The target was the minor tail protein: MAGAADAFKIAAVEAIGALGGLISLHSGDPGTTGANEISGGSYSRLTTTWGSGAIVSGGPNNGKARIVGSTLQFNVPGGTSISYYSVRASNGTFLYARPLTPGVTLNADGVVDVTPEHVYDLETS

The starting nanobody, numbered sequentially along its chain, was: QWQLVESGGGLVQAGGSLRLSCTASGRLSDINAVGWYRQTAGNEREWVAYILSYGNTRYADSVKGRFTISRDNAKNTVYLQMNSLKPEDTAVYYCAASRAAIIYRGDEAYYDSWGQGTPVTVSS

Structure prediction before any mutation:
């Protein structure tokens, strides 16, 4: 089956990681502009540090390249729902969003752990 | 999918220690979290601890300071070191794995792979 070499897929996910690592949380679809960011309490955006890309072994992403960011501990006010996170450049510019499935709804102020990731395989048709 | 096998359970006197192991069929670095849960007959499962892919850990209040979760990626194994055991720690202990990017406390919805459980009995 035609596809992409591991080195190519790894380079691709590392290039995506290099675009930025500032993470925001959202209560709804951020669209292409970063809409629906949560606010309040001690919430602030946090910066992840991307690790090296690697090929996934096993599971539904077997054979794909994956890059994982360092886990972030967000303070989130009670009454908040979170269903997406966005990745931004260091200056705050929105780059892309990822859905969180499942998300979370907090009844009281709390801390959520978010591990950003990107998974890549060459699309075939 | 992922297969998880717990081991290390048994009978121990109060004040004693046990170390549980959770061995995975795939690489632990390819998942975001491994958690430990415990269950007594007739009750809902209770969250104990989780460890994240970068090594961050969180604990239920009932076990803080007594239990330590750790991981060894080379062995595809997560450990739960249980010290100063009390009779109320008696339960079947389960490990679980999650690919979810967000984890909040002990919500089981984040975990999609579960082991069969290993019983722990702490006698008074």
């Amino acid at each position: 089956m035609a596809g992409a070499a591991d080195a190519f897929k790894i380079a691709a996910v590392e290039a995506i990681g290099a675009l930025g690592g500032l993470i925001s949380l959202h209560s709804g679809d951020p669209g292409t502009t970063g809409a629906n960011e949560i606010s309040g309490g001690s919430y602030s955006r946090l910066t992840t540090t991307w690790g090296s890309g690697a090929i996934v072994s096993g599971g539904p992403n077997n054979g794909k390249a994956r890059i994982v960011g360092s886990t972030l501990q967000f303070n989130v006010p009670g009454g908040t729902s979170i269903s997406y996170y966005s990745v931004r450049a260091s200056n705050g510019t929105f780059l892309y969003a990822r859905p969180l499935t499942p998300g979370v709804t907090l009844n009281a102020d709390g801390v959520v752990d978010v591990t950003p990731e990107h998974v890549y395989d060459l699309e075939t048709s | 999918q992922w297969q998880l096998v717990e081991s290390g359970g048994g009978l121990v006197q109060a004040g004693g220690s046990l170390r549980l192991s959770c061995t995975a069929s795939g690489r632990l670095s390819d998942i975001n979290a491994v958690g430990w849960y415990r269950q007594t007959a007739g009750n809902e499962r209770e969250w104990v601890a989780y460890i994240l892919s970068y090594g961050n850990t969180r604990y239920a209040d009932s076990v803080k300071g007594r239990f330590t979760i750790s991981r060894d990626n080379a062995k595809n194994t997560v450990y739960l070191q249980m010290n100063s055991l009390k009779p109320e720690d008696t339960a079947v202990y389960y490990c679980a794995a999650s690919r979810a990017a967000i984890i909040y406390r002990g919500d089981e919805a984040y975990y999609d792979s579960w082991g069969q459980g290993t019983p722990v009995t702490v006698s008074s």

All structures and binding effects described here were inferred by computation, not observed.

The first mutant combined Ala101Leu and Tyr104Gln in the binder's CDR3. Ala101 shared a backbone hydrogen bond with target Thr115, and Tyr104 lay against target Val104, Leu106, Val111 and Val112. Predicted association was disfavored relative to the starting design, which remained the template for further mutations. Leu101 kept the backbone bond and reached target Glu117, but Gln104 retained only target Val112, and some CDR1 contacts disappeared. Taking the ring off a hydrophobic patch was the likely cost.

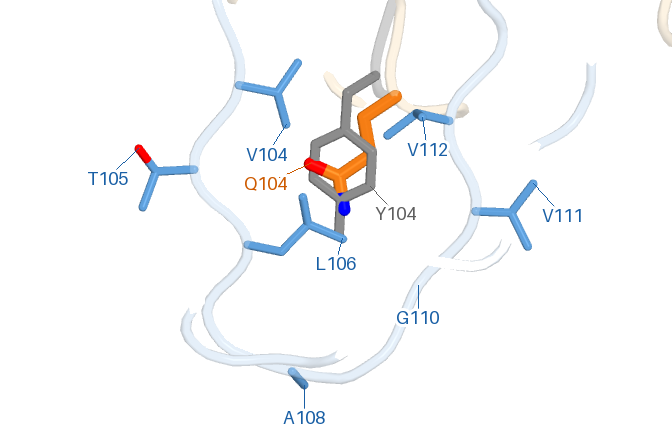
Tyr104Gln near target Val104, Leu106, Val111 and Val112, with the old side chain gray, the new one orange and the target blue. Throughout, dashed lines are the polar contacts of just the one model drawn; the discussion ignores those that don't recur across predictions.

Arg27Ile and Ser29Asp in CDR1 came with Ile102Thr in CDR3. Arg27 touched target Ser57, the Ser29 backbone bonded to target Arg66, and Ile102 nestled among target Ile82, Leu100, Val104, Val112 and Val114. The modelled interaction suffered. Both CDR1 replacements kept their contacts, and Asp29 gained a hydrogen bond to the target Ser57 backbone as binder Asp30 lost one. Thr102 reached only target Leu100 and Val104, suggesting that threonine was too small and polar for this pocket.

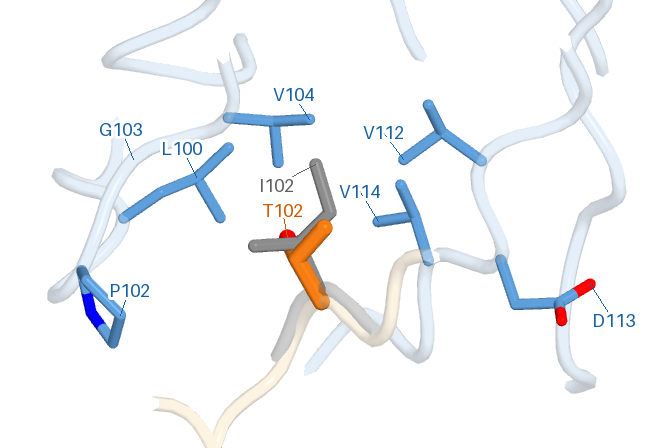
Ile102Thr with target Leu100, Val104, Val112 and Val114.

The next mutant carried Tyr104Arg, Asp107Asn and Tyr110Thr in CDR3. Tyr104 covered the hydrophobic patch, Asp107 had no stable contact, and Tyr110 rested on target Pro102 while bonding to the target Gly103 backbone. The result was a large loss in predicted affinity. No reliable binding pose emerged. Replacing two aromatic rings with charged or polar groups may have uncovered too much nonpolar surface, though no single mutation could be blamed.

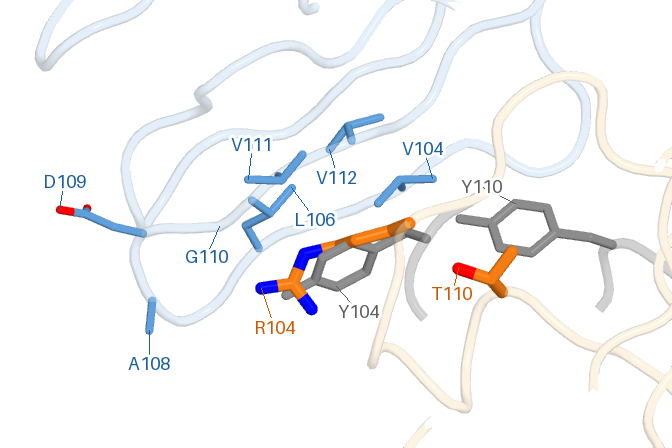
Tyr104Arg and Tyr110Thr with target Val104, Leu106, Val111 and Val112.

Ile103Leu altered a CDR3 residue whose backbone paired with that of target Asp113. The computation showed essentially no change from the template, which was kept. Leu103 made the same bond, although binder Asp30 lost its bond to target Ser57. A main-chain contact presumably had little reason to favor either isomer.

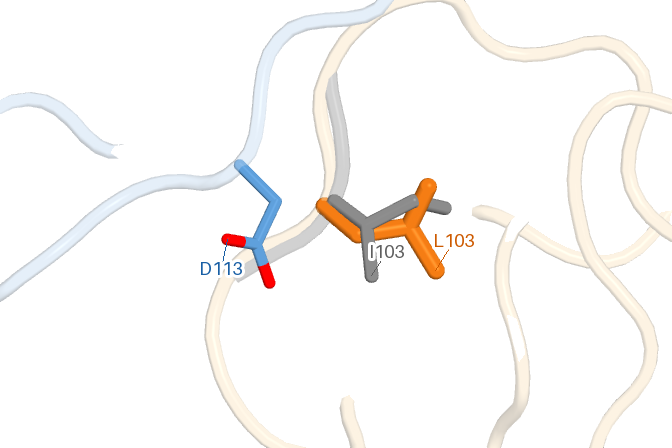
Ile103Leu beside target Asp113.

Ala101Leu was then made alone, at the residue bonded to the target Thr115 backbone. Predicted affinity seemed about the same, and the template stayed. Leu101 preserved that bond and met target Glu117, while binder Tyr110 traded its bond to target Gly103 for contact with target Val104. This pointed to Tyr104Gln as the liability in the first mutant.

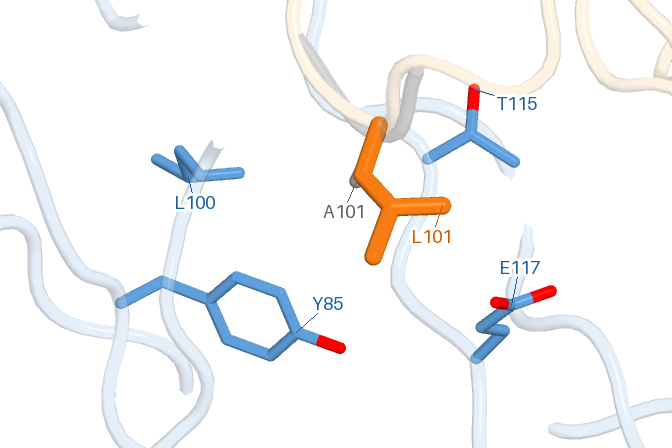
Ala101Leu with target Tyr85, Leu100, Thr115 and Glu117.

Another mutant joined Ala101Leu and Tyr104Gln with Tyr110Leu. The original residues contacted the target at Thr115, the hydrophobic patch, and Pro102 and Gly103, respectively. Modelled recognition of the target was better, and this mutant became the template. Leu101 again reached target Glu117, Gln104 only grazed the patch, and Leu110 settled against target Pro102 and Val104. Only Tyr110Leu separated this design from the first mutant, so leucine apparently suited that nonpolar surface better, at least alongside the other two mutations.

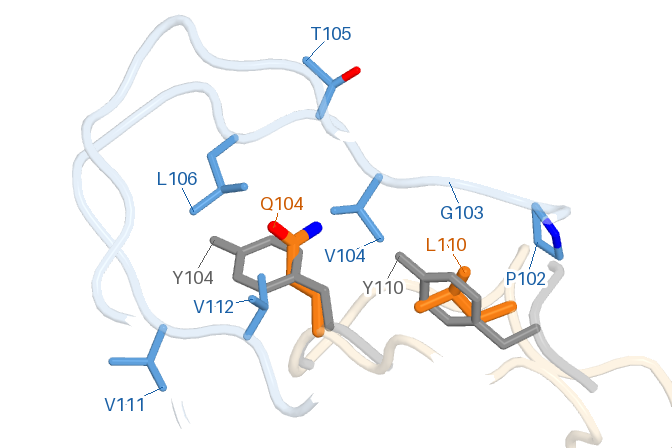
Tyr104Gln and Tyr110Leu with target Pro102, Val104, Leu106 and Val112.

Ser53Ile in CDR2 was paired with Ile103Leu. Ser53 brushed target Thr115, and Ile103 held the backbone bond to target Asp113. Predicted association was on par with the template, so neither mutation was kept. Ile53 leaned on target Val68 and Leu103 maintained the bond, while binder Asn56 left target Thr71. The added contact may have been too peripheral to matter.

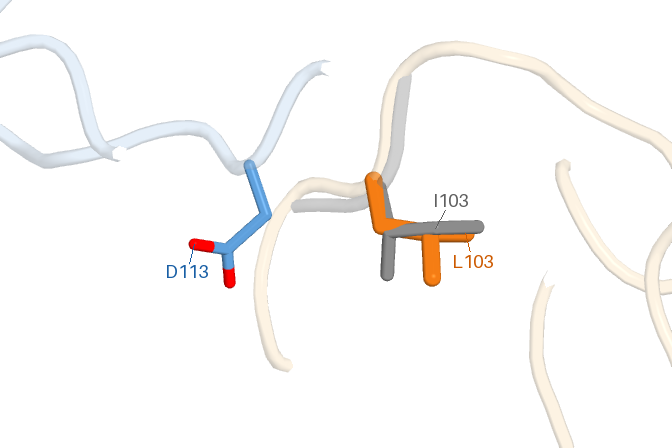
Ile103Leu next to target Asp113.

Tyr50Leu and Tyr54Gly replaced two CDR2 rings. Tyr50 touched and hydrogen-bonded to target Asp113, while Tyr54 lay along target Val68, Gly69 and Ser70. The computed interaction was largely unaffected, and the template stood. Leu50 scarcely reached target Asp113, and Gly54 made no lasting contact. Despite their contacts, neither ring seemed essential.

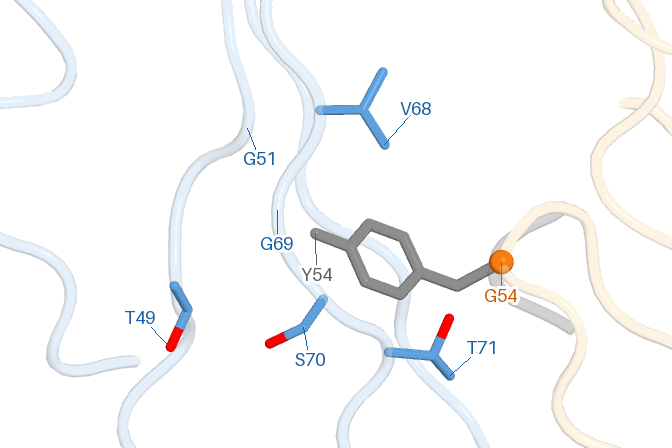
Tyr54Gly with target Val68, Gly69, Ser70 and Thr71.

Leu28Ile in CDR1 accompanied Tyr54Asp. Leu28 had no regular partner on the target, and Tyr54 lay along target Val68 to Ser70. This mutant gained predicted affinity and became the template. Ile28 still had no steady contact, whereas Asp54 met target Thr71 and hydrogen-bonded to its backbone. Binder Ser29 and Asn32 also gained bonds to target Ser57 and Arg66, respectively. A short hydrogen-bond acceptor plausibly suited the polar loop around target Thr71, but Ile28 could have helped by adjusting CDR1.

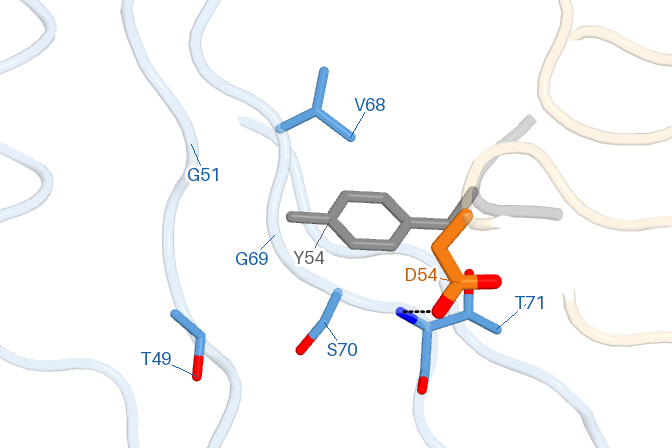
Tyr54Asp with target Val68, Gly69, Ser70 and Thr71.

Ile103Leu was tried on this template, where Ile103 still paired with the target Asp113 backbone. The prediction was effectively unchanged, and isoleucine was retained. Leu103 preserved the pairing, though binder Ser29 lost its backbone bond to target Arg66. Again, the main chain appeared to do the work at binder position 103.

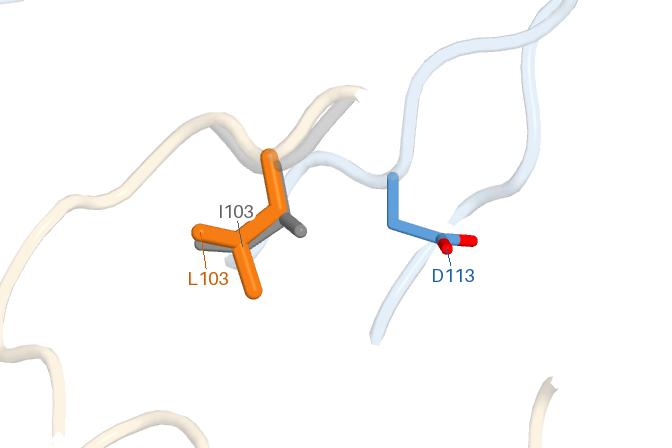
Ile103Leu and target Asp113.

Leu52Lys in CDR2 was combined with Leu101His. Leu52 sat against target Thr71 and Asp113, while Leu101 bonded to target Thr115 and touched target Glu117. Expected affinity was far lower than the template's. The binder could not be placed with confidence, so any explanation was tentative. Lysine might have been costly to bury even beside an aspartate, or histidine might have disturbed the backbone pairing.

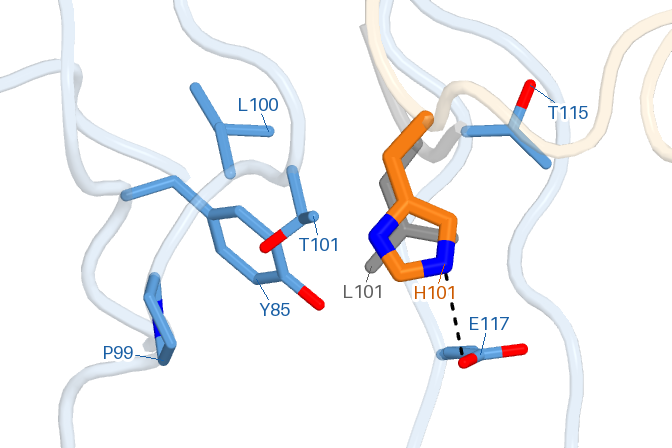
Leu101His with target Tyr85, Leu100, Thr115 and Glu117.

Leu52Asn and Ile103Arg changed two residues that met target Asp113, Leu52 through packing that extended to target Thr71 and Ile103 through its backbone. Predicted recognition was much poorer. There was no dependable pose from which to read new contacts. Lost nonpolar packing or crowding by the long, charged arginine could have been responsible.

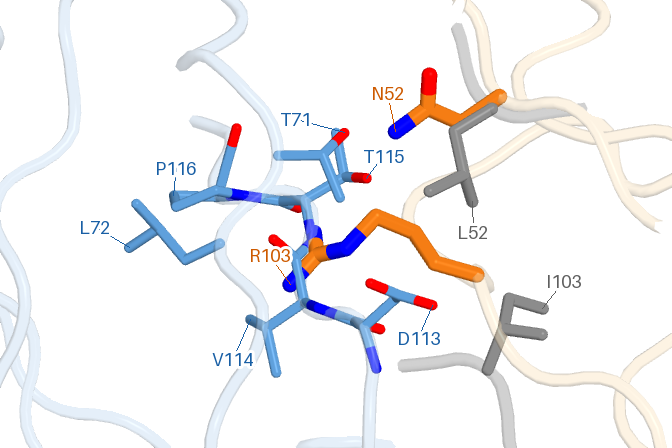
Ile103Arg and Leu52Asn laid onto the earlier design's pose, with target Thr71, Asp113, Val114 and Thr115.

Leu52Phe, Asp54Leu and Leu101Tyr were made together. On the target, Leu52 touched Thr71 and Asp113, Asp54 bonded to Thr71, and Leu101 contacted Thr115 and Glu117. Modelled association was strongly disfavored relative to the template, and the binding geometry was uncertain. The larger rings may not have fitted. Leu54 also lacked aspartate's hydrogen-bonding group, although tyrosine and glycine had both been tolerated there.

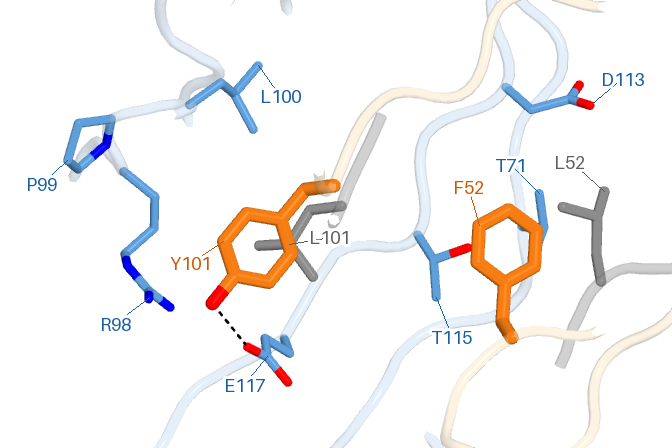
Leu101Tyr and Leu52Phe with target Thr71, Asp113, Thr115 and Glu117.

Asp107Asn, on its own, changed a CDR3 residue that only skimmed target Val104. The predicted interaction benefited, and the mutant became the template. Asn107 was just as marginally engaged, so the contacts did not explain the gain, though removing a negative charge may have helped. The earlier loss with this mutation therefore more likely came from Tyr104Arg, Tyr110Thr or both.

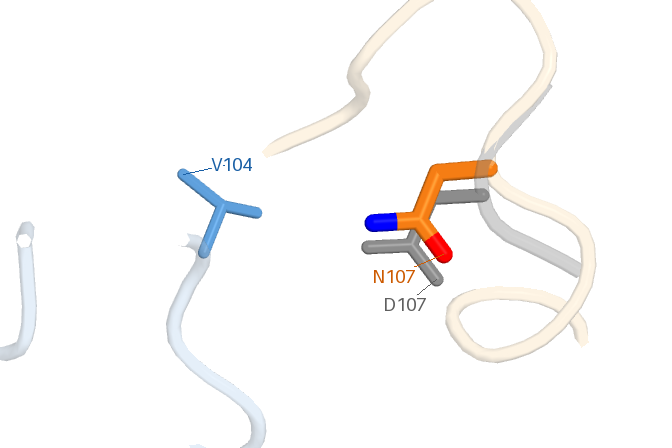
Asp107Asn near target Val104.

Asp30Ser altered a CDR1 residue in glancing contact with target Arg66. There was no appreciable change in computed affinity, and the mutation was not kept. Ser30 touched that arginine just as lightly, while binder Ala100 gained contact with target Pro102. The aspartate's charge had apparently contributed little.

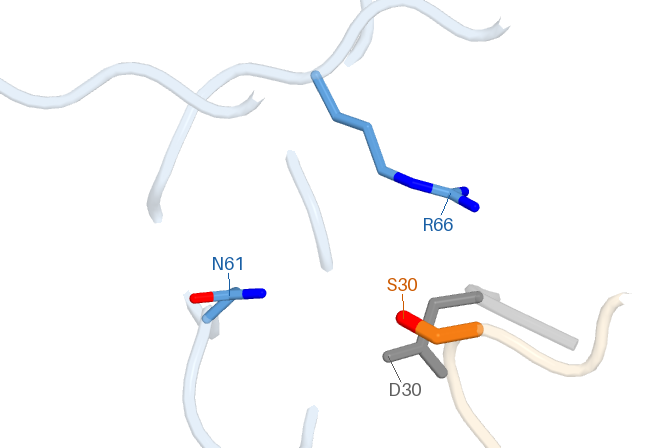
Asp30Ser with target Asn61 and Arg66.

The best design carried Leu28Ile, Tyr54Asp, Ala101Leu, Tyr104Gln, Asp107Asn and Tyr110Leu, and was predicted to bind far better than the starting nanobody, with a confidently modelled interface: QWQLVESGGGLVQAGGSLRLSCTASGRISDINAVGWYRQTAGNEREWVAYILSDGNTRYADSVKGRFTISRDNAKNTVYLQMNSLKPEDTAVYYCAASRALIIQRGNEALYDSWGQGTPVTVSS

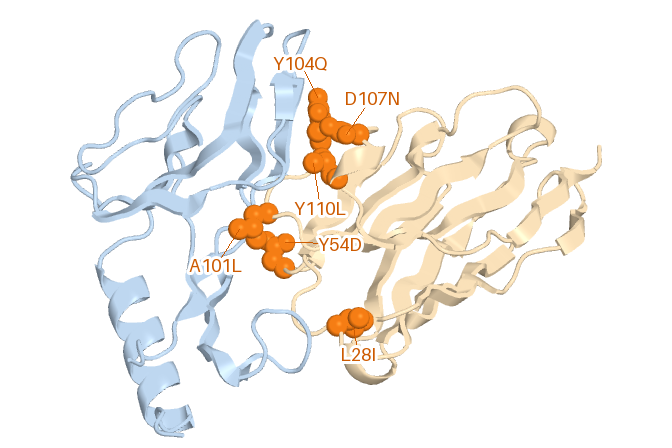
The final complex, with the target pale blue, the binder pale orange and the side chains that differ from the start as orange spheres.

Overall, the predictions favored a CDR3 whose backbone at positions 101 and 103 paired with target Thr115 and Asp113, with Ile102 filling the hydrophobic pocket and Leu110 covering target Pro102 and Val104. In the binder, alanine or leucine served at 101, isoleucine or leucine served at 103, and asparagine was preferred to aspartate at 107. The favored CDR2 kept Leu52 against target Thr71 and Asp113, held a salt bridge from Arg58 to target Asp113, and offered Asp54 to target Thr71, although that aspartate was never tested apart from binder Ile28.

The predictions argued against a small polar residue at binder position 102, and against giving up Tyr104 without leucine at 110. They also disfavored polar, charged or aromatic replacements at binder positions 52, 101 and 103 in the combinations tried. Each of these warnings came from mutants with several mutations, so the individual costs remained uncertain.